How can a small protein grip a helical surface made largely of methionines and aromatic rings? Such side chains offer few hydrogen bonds, so a partner must recognize them mostly by shape. This is the problem posed by our site on an NAD(P)-binding domain-containing protein.

Target sequence: MKNKKVLLAGATGYLGKHIAVEIQKQQYDVTILVRDKSKVPVNVANLNKIVAEVTKPKTLNGLMNNFEVVISTIGITKQKDGLSYMDVDYQGNLNLLNEAKKAGVKKFIYVSALNADKLTHLKMCHAKELFVQELKKSGLDYCVIRPNGFFSDMAEFLKMAKKGKAELFGGGNYTMNPIHGADLAEICVYAIDGIEKTIELGGPEVLTHNEMVELAFSTLNKKVKVSYMPEWMRKMILWFARSFSSSQKYGPMEFFFTVLSMDMVAPKYGTHTLRAYFDQQKKC

Starting minibinder: DVDSRKLPPDEMFEIYRRAALPVFYDYIAGTDDPEVIRRAFRWYDSSIEIVRAFAEYWKELDS

The predicted pose of the binder on its target:
């Protein structure tokens, strides 16, 4: 058992589940922060748990006593119940940070997103990067991890292929290197003892959007069928979304329409391939 | 100040159409390729349907 006591916020999310597995594998003393004990995934059900709601600061009082490291993956990709990115990604994490400071936590590890610091005109990225500014000023040691897109998000290409047609932006030549949650989790846990203040990473394969679509169709033994949305249409649909819905509703669409219309390449890490992931997912 | 998020969908669509039309015409004016022009008309029509689908979805989220 390693000596550092670690609190993991966001353990029930996609990445958080992988981090919880990796922390146990490396024999850290980990406690997970959950909103509801009854909704804890089976693979982490044996971990010590603290019940709290990050958007309600009173629930956090004193819970970080004796913890040395906090890892937060707190954030939302879909809006529900009126909560905004500012309520969760900013204020929720700020509440965690303030409690960490009071408790004498030594290091705070935060998972943001690749290029979020360059895309602060987007509502999602704005909230994340406002929190990063608070983290940097906190006096705590820290690491900001900026991953590329997750394989779980790339499953949308598989869903499109199942329906028989994929839609892409541009000519489909934009590139990215998506990352598997298990590979990303290794770096999140590495950061516990690491010295880096920022880590940008993606998976081992840089692929065009066309290549990801071709892979999805190939996995299903289907003939590739793809169409390309013009840039003017992407811009007009975004304008419509911003004009006629709240940031809670358009935030995920705004983010995805933006990042899928540009190159998103980060330093390569890991061994998981998208083909293997699609092969596993096609049975779903 | 009128909250555009409370407009009826038909008014939202009309505002979209009027804003999108000059953008669409500027796009097709930049090419002589008949296939690009034909695809652009199909995409313009598709954009109306996409915008309707989003408006319906957001309305469902409010209910």
């Amino acid at each position: 058992m390693k000596n550092k006591k670690v609190l993991l916020a966001g353990a029930t999310g996609y990445l958080g589940k992988h981090i919880a597995v990796e922390i146990q594998k490396q024999q850290y003393d980990v406690t997970i922060l959950v909103r509801d004990k009854s909704k804890v995934p089976v693979n982490v059900a044996n971990l010590n748990k603290i019940v709290a709601e990050v958007t309600k600061p009173k629930t956090l009082n004193g819970l970080m006593n004796n913890f040395e490291v906090v890892i937060s993956t707190i954030g939302i990709t879909k809006q529900k119940d009126g909560l905004s990115y500012m309520d969760v990604d900013y204020q929720g994490n700020l509440n965690l940070l303030n409690e960490a400071k009071k408790a004498g936590v030594k290091k705070f590890i935060y998972v943001s997103a690749l290029n979020a610091d360059k895309l602060t005109h987007l509502k999602m990225c704005h909230a994340k990067e406002l929190f990063v500014q608070e983290l940097k000023k906190s006096g705590l040691d820290y690491c900001v991890i900026r991953p590329n897109g997750f394989f779980s998000d790339m499953a949308e290409f598989l869903k499109m292929a199942k329906k028989g047609k994929a839609e892409l932006f541009g000519g489909g030549n934009y590139t990215m290197n998506p990352i598997h949650g298990a590979d990303l989790a290794e770096i999140c846990v590495y950061a516990i003892d690491g010295i880096e203040k920022t880590i940008e990473l993606g998976g081992p394969e840089v692929l065009t959007h066309n290549e990801m679509v071709e892979l999805a169709f190939s996995t299903l033994n289907k003939k590739v069928k793809v169409s390309y949305m013009p840039e003017w249409m992407r811009k007009m649909i975004l304008w419509f979304a911003r004009s006629f819905s709240s940031s809670q509703k358009y935030g995920p669409m705004e983010f995805f329409f933006t990042v899928l219309s540009m190159d998103m390449v980060a330093p390569k890490y890991g061994t998981h391939t998208l083909r293997a992931y699609f092969d596993q997912q096609k049975k779903c | 100040d009128v909250d555009s998020r409370k407009l009826p969908p038909d008014e939202m669509f009309e505002i979209y159409r009027r804003a999108a039309l000059p953008v669409f015409y500027d796009y097709i004016a930049g090419t002589d390729d008949p296939e690009v022009i034909r695809r652009a008309f199909r995409w313009y029509d598709s954009s109306i349907e996409i915008v309707r689908a989003f408006a319906e979805y957001w309305k469902e989220l409010d209910s």

The binder has 63 residues, so every three-digit residue number belongs to the target. All structures and binding effects here come from computation, not measurement. Each step alters the baseline, the best design so far.

## Step 1: Positions 7 and 54

What does L7F/F54E do to the starting design?

It comes out far behind in the prediction. Binder Leu7 only grazes target Phe244, while Phe54 in helix 2 lies against Ile237 and Met253. The variant cannot be placed reliably. A carboxylate plausibly suits those nonpolar neighbors poorly, but either change could be responsible.

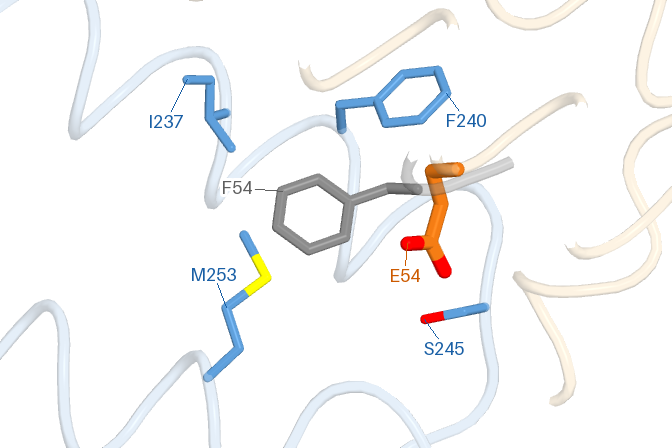
F54E overlaid on the earlier pose near target Ile237 and Met253, with the old side chain gray, the new one orange and target residues blue. In every panel, a dashed line is a polar contact in that particular model; the discussion ignores those that don't recur across predictions.

## Step 2: Positions 5 and 24

How does R5I/F24S fare?

The predicted loss is large, and the binding geometry becomes uncertain. In the baseline, loop residue Arg5 meets target Phe244 and Ser245, and Phe24 in helix 1 meets Trp232. Isoleucine may lack arginine's reach, and serine may leave the target's indole poorly covered.

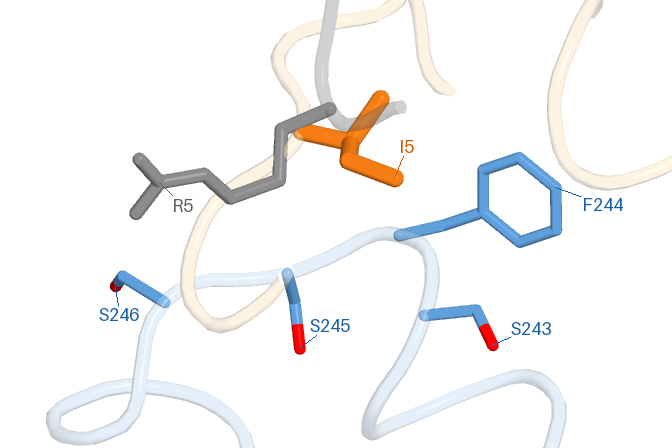
R5I beside target Phe244 and Ser245.

## Step 3: Positions 5 and 43

What follows from R5L/W43Y?

The pair is predicted to destabilize the complex greatly, leaving no dependable structure. Binder Trp43, in helix 2, spans target Tyr228, Met229, Pro230 and Met233. Tyrosine's smaller ring may not cover this stretch, though Arg5 is also replaced again.

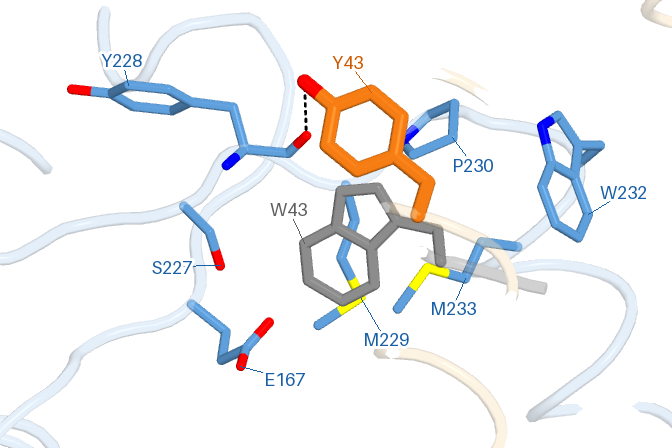
W43Y among target Tyr228, Met229, Pro230 and Met233.

## Step 4: Positions 4 and 24

Does S4F/F24W help or hurt?

It brings a large predicted loss. Binder Ser4 hydrogen-bonds to the backbone of target Ser243 and touches Phe244. Both changes add bulk, which might crowd Phe244 or Trp232, but the variant's placement is too uncertain to tell.

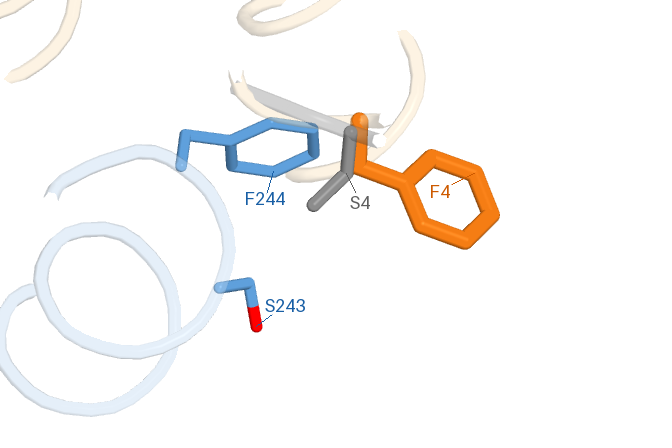
S4F overlaid on the earlier pose beside target Ser243 and Phe244.

## Step 5: Position 54

What happens with F54W alone?

The design falls far behind in the prediction, with no trustworthy bound arrangement. Here a single change is responsible. Tryptophan is still aromatic, so the likely difficulty is fitting its larger ring against target Ile237 and Met253.

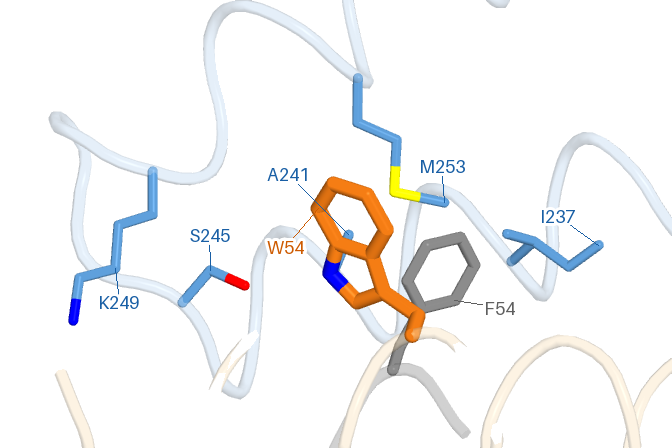
F54W near target Ile237 and Met253.

## Step 6: Positions 50 and 58

How does the complex respond to I50L/W58E?

It is predicted to be strongly destabilized, and its geometry is unresolved. In the baseline's helix 2, Ile50 touches target Ile237, and Trp58 nestles among Phe240, Ala241, Phe244, Ser245 and Lys249. Glutamate could attract that lysine but probably cannot replace the indole's broad surface. I50L may contribute too.

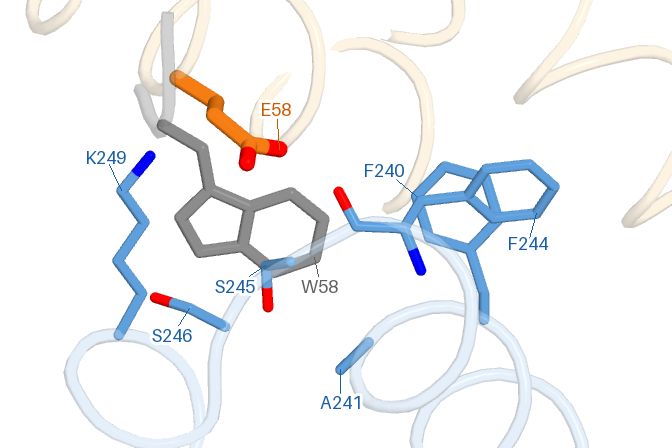
W58E overlaid on the earlier pose near target Phe240, Phe244 and Lys249.

## Step 7: Positions 43 and 58

Where does W43D/W58F land?

It lands far behind in the prediction, so the starting design remains the baseline. Both binder tryptophans make wide contacts, and one becomes a short acid, the other a smaller ring. Lost nonpolar coverage is a reasonable inference, although no reliable structure supports it.

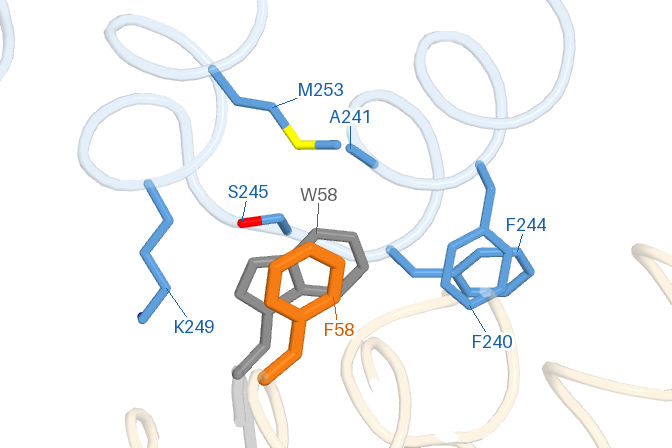
W58F among target Phe240, Ala241, Phe244 and Lys249.

## Step 8: Position 46

What is the effect of S46K?

It is predicted to stabilize the complex. Binder Ser46, in helix 2, scarcely reaches target Met233. Lysine rests against that methionine and forms a salt bridge with Glu167, so both its hydrocarbon stem and its charged tip probably help. S46K joins the baseline.

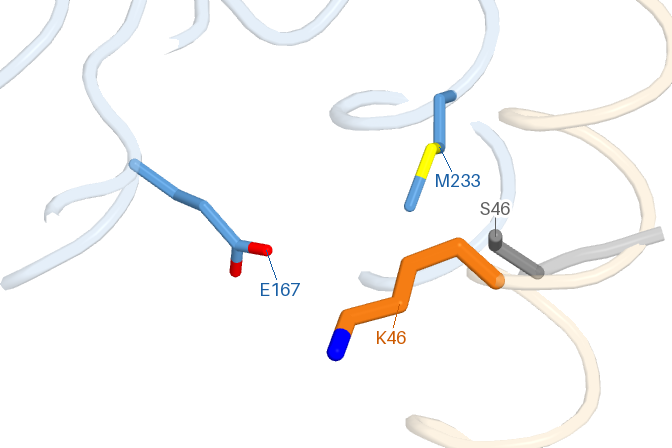
S46K with target Glu167 and Met233.

## Step 9: Positions 4 and 24

How does S4L/F24V compare with this baseline?

It comes out ahead in the prediction, and both changes are kept. Binder Leu4 gives up serine's hydrogen bond but lies against target Ser243 and Phe244, while Val24 preserves the contact with Trp232. That tryptophan also gains binder Trp43 as a neighbor and loses Tyr44. Aliphatic groups may fit better than the rings of step 4, though neither change is tested alone.

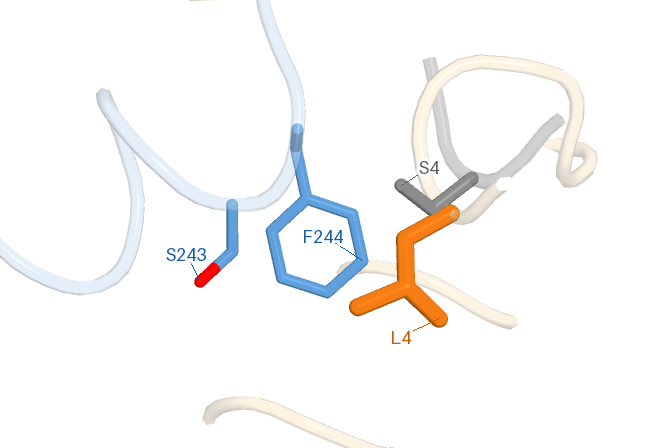
S4L beside target Ser243 and Phe244.

## Step 10: Positions 27 and 47

What comes of Y27I/S47L?

The result is a large predicted loss, without a credible bound structure. Binder Tyr27, in helix 1, contacts target Trp232, and Ser47, in helix 2, sits against Met233. Removing the ring, crowding the methionine, or both could explain it.

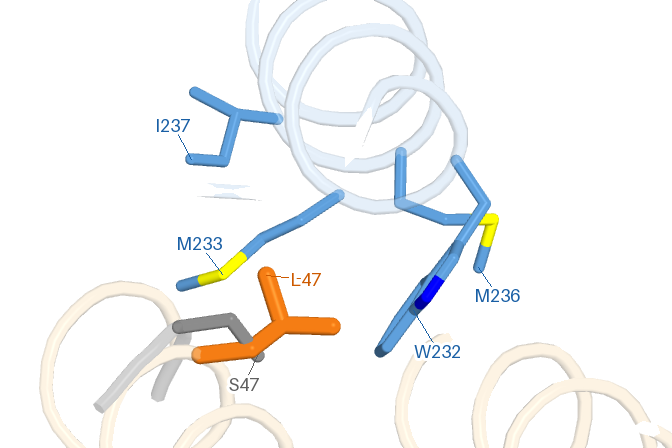
S47L near target Trp232, Met233 and Met236.

## Step 11: Position 50

How does I50V affect the design?

It comes out about level in the prediction, and the baseline keeps Ile50. Valine still reaches target Ile237, suggesting that isoleucine's extra carbon adds little here.

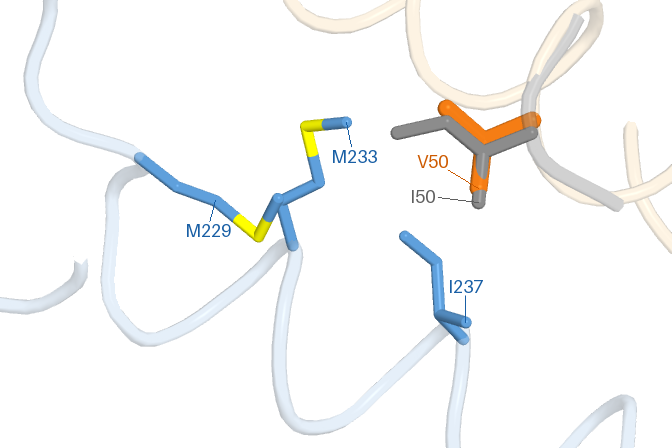
I50V near target Met233 and Ile237.

## Step 12: Position 47

What does S47W do on its own?

It is predicted to destabilize the complex severely. Where serine meets only target Met233, tryptophan also reaches Met236, Ile237 and Phe240. New contacts appear elsewhere, including a hydrogen bond from binder Tyr16 to Ser243, but Leu4 loses Phe244, Arg5 loses Ser245 and Met12 loses Phe240. The ring seems to wedge the partners into a poorer fit, despite touching more of the target.

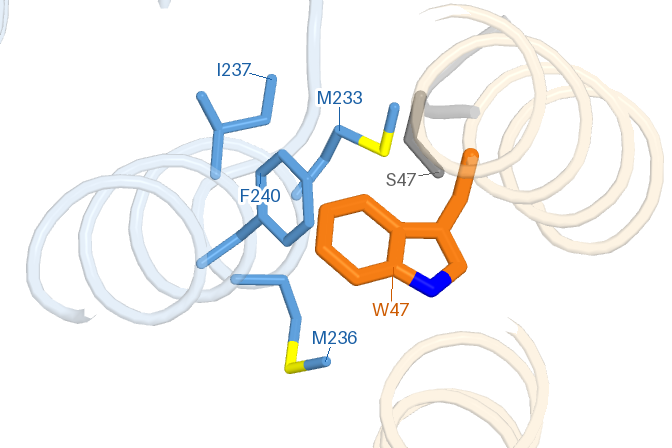
S47W among target Met233, Met236, Ile237 and Phe240.

## Step 13: Positions 51 and 54

Where does V51L/F54Y stand?

It roughly ties in the prediction and is not carried forward. In helix 2, Leu51 keeps valine's contacts with target Ile237 and Phe240. Tyr54 retains Met253 but loses the baseline's contacts with Ile237 and Phe257. These modest changes may each be tolerated, or their effects may cancel.

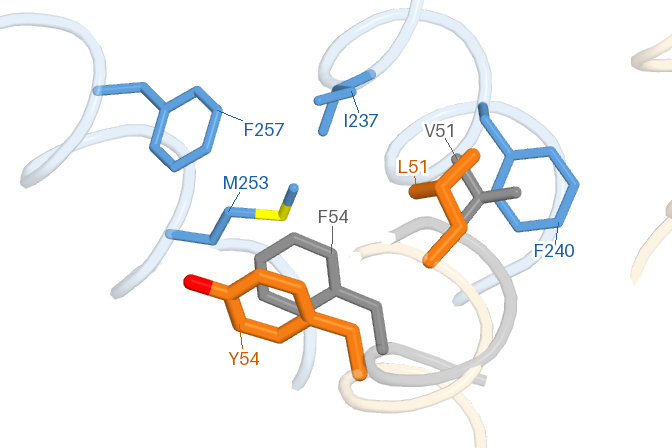
V51L/F54Y with target Ile237, Phe240, Met253 and Phe257.

## Step 14: Positions 4 and 13

What results from L4K/F13V?

It gives a predicted gain, and both changes enter the baseline. Binder Lys4 keeps target Phe244 but leaves Ser243, and Val13 in helix 1 only brushes Phe240, where Phe13 makes fuller contact. Meanwhile Leu7 and Trp58 settle against Phe244, and Val51 loses Ile237. Repacking around Phe244 may help, but the contacts do not reveal which change matters.

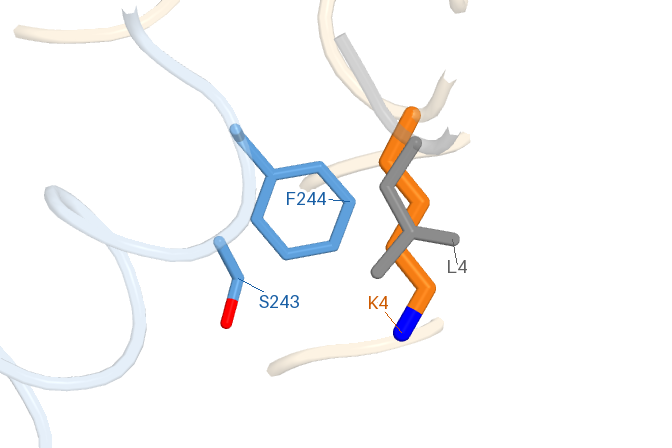
L4K beside target Ser243 and Phe244.

## What the target asks of a binder

The best design of the series carries S4K/F13V/F24V/S46K. It comes out far ahead of the start in the prediction, with a confidently modelled interface.

Final sequence: DVDKRKLPPDEMVEIYRRAALPVVYDYIAGTDDPEVIRRAFRWYDKSIEIVRAFAEYWKELDS

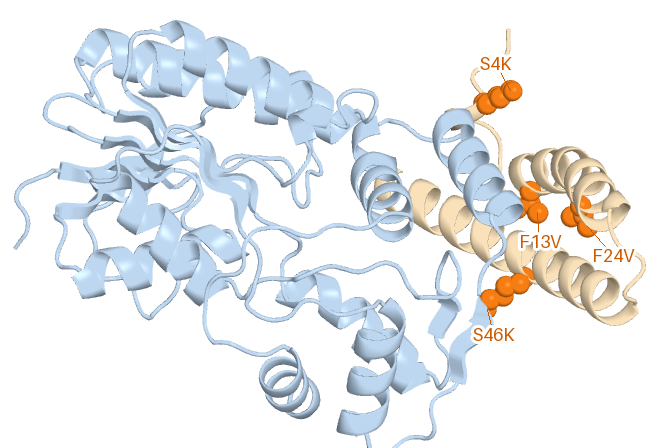
The final complex, with the target pale blue, the binder pale orange and side chains that differ from the start as orange spheres.

The predictions favor a broad nonpolar face built from two helices. In binder helix 1, Met12, Ile15 and Tyr16 together cover target Met236, Trp239, Phe240 and Phe244, while Val23, Val24 and Tyr27 meet Trp232. In helix 2, they favor tryptophans at 43 and 58, a small residue at 47, aliphatic groups at 50 and 51, and a phenylalanine-sized ring at 54. Salt bridges flank this face, from binder Lys46 to target Glu167 and from Asp62 to Lys249. In the binder's loop, the long, flexible Lys4 and Arg5 lie against Phe244.

The clearest thing to avoid is tryptophan at 47 or 54, each a large predicted loss alone. Paired changes also argue, less directly, against replacing Arg5, Tyr27, Trp43 or Trp58, and against placing acids within the nonpolar face.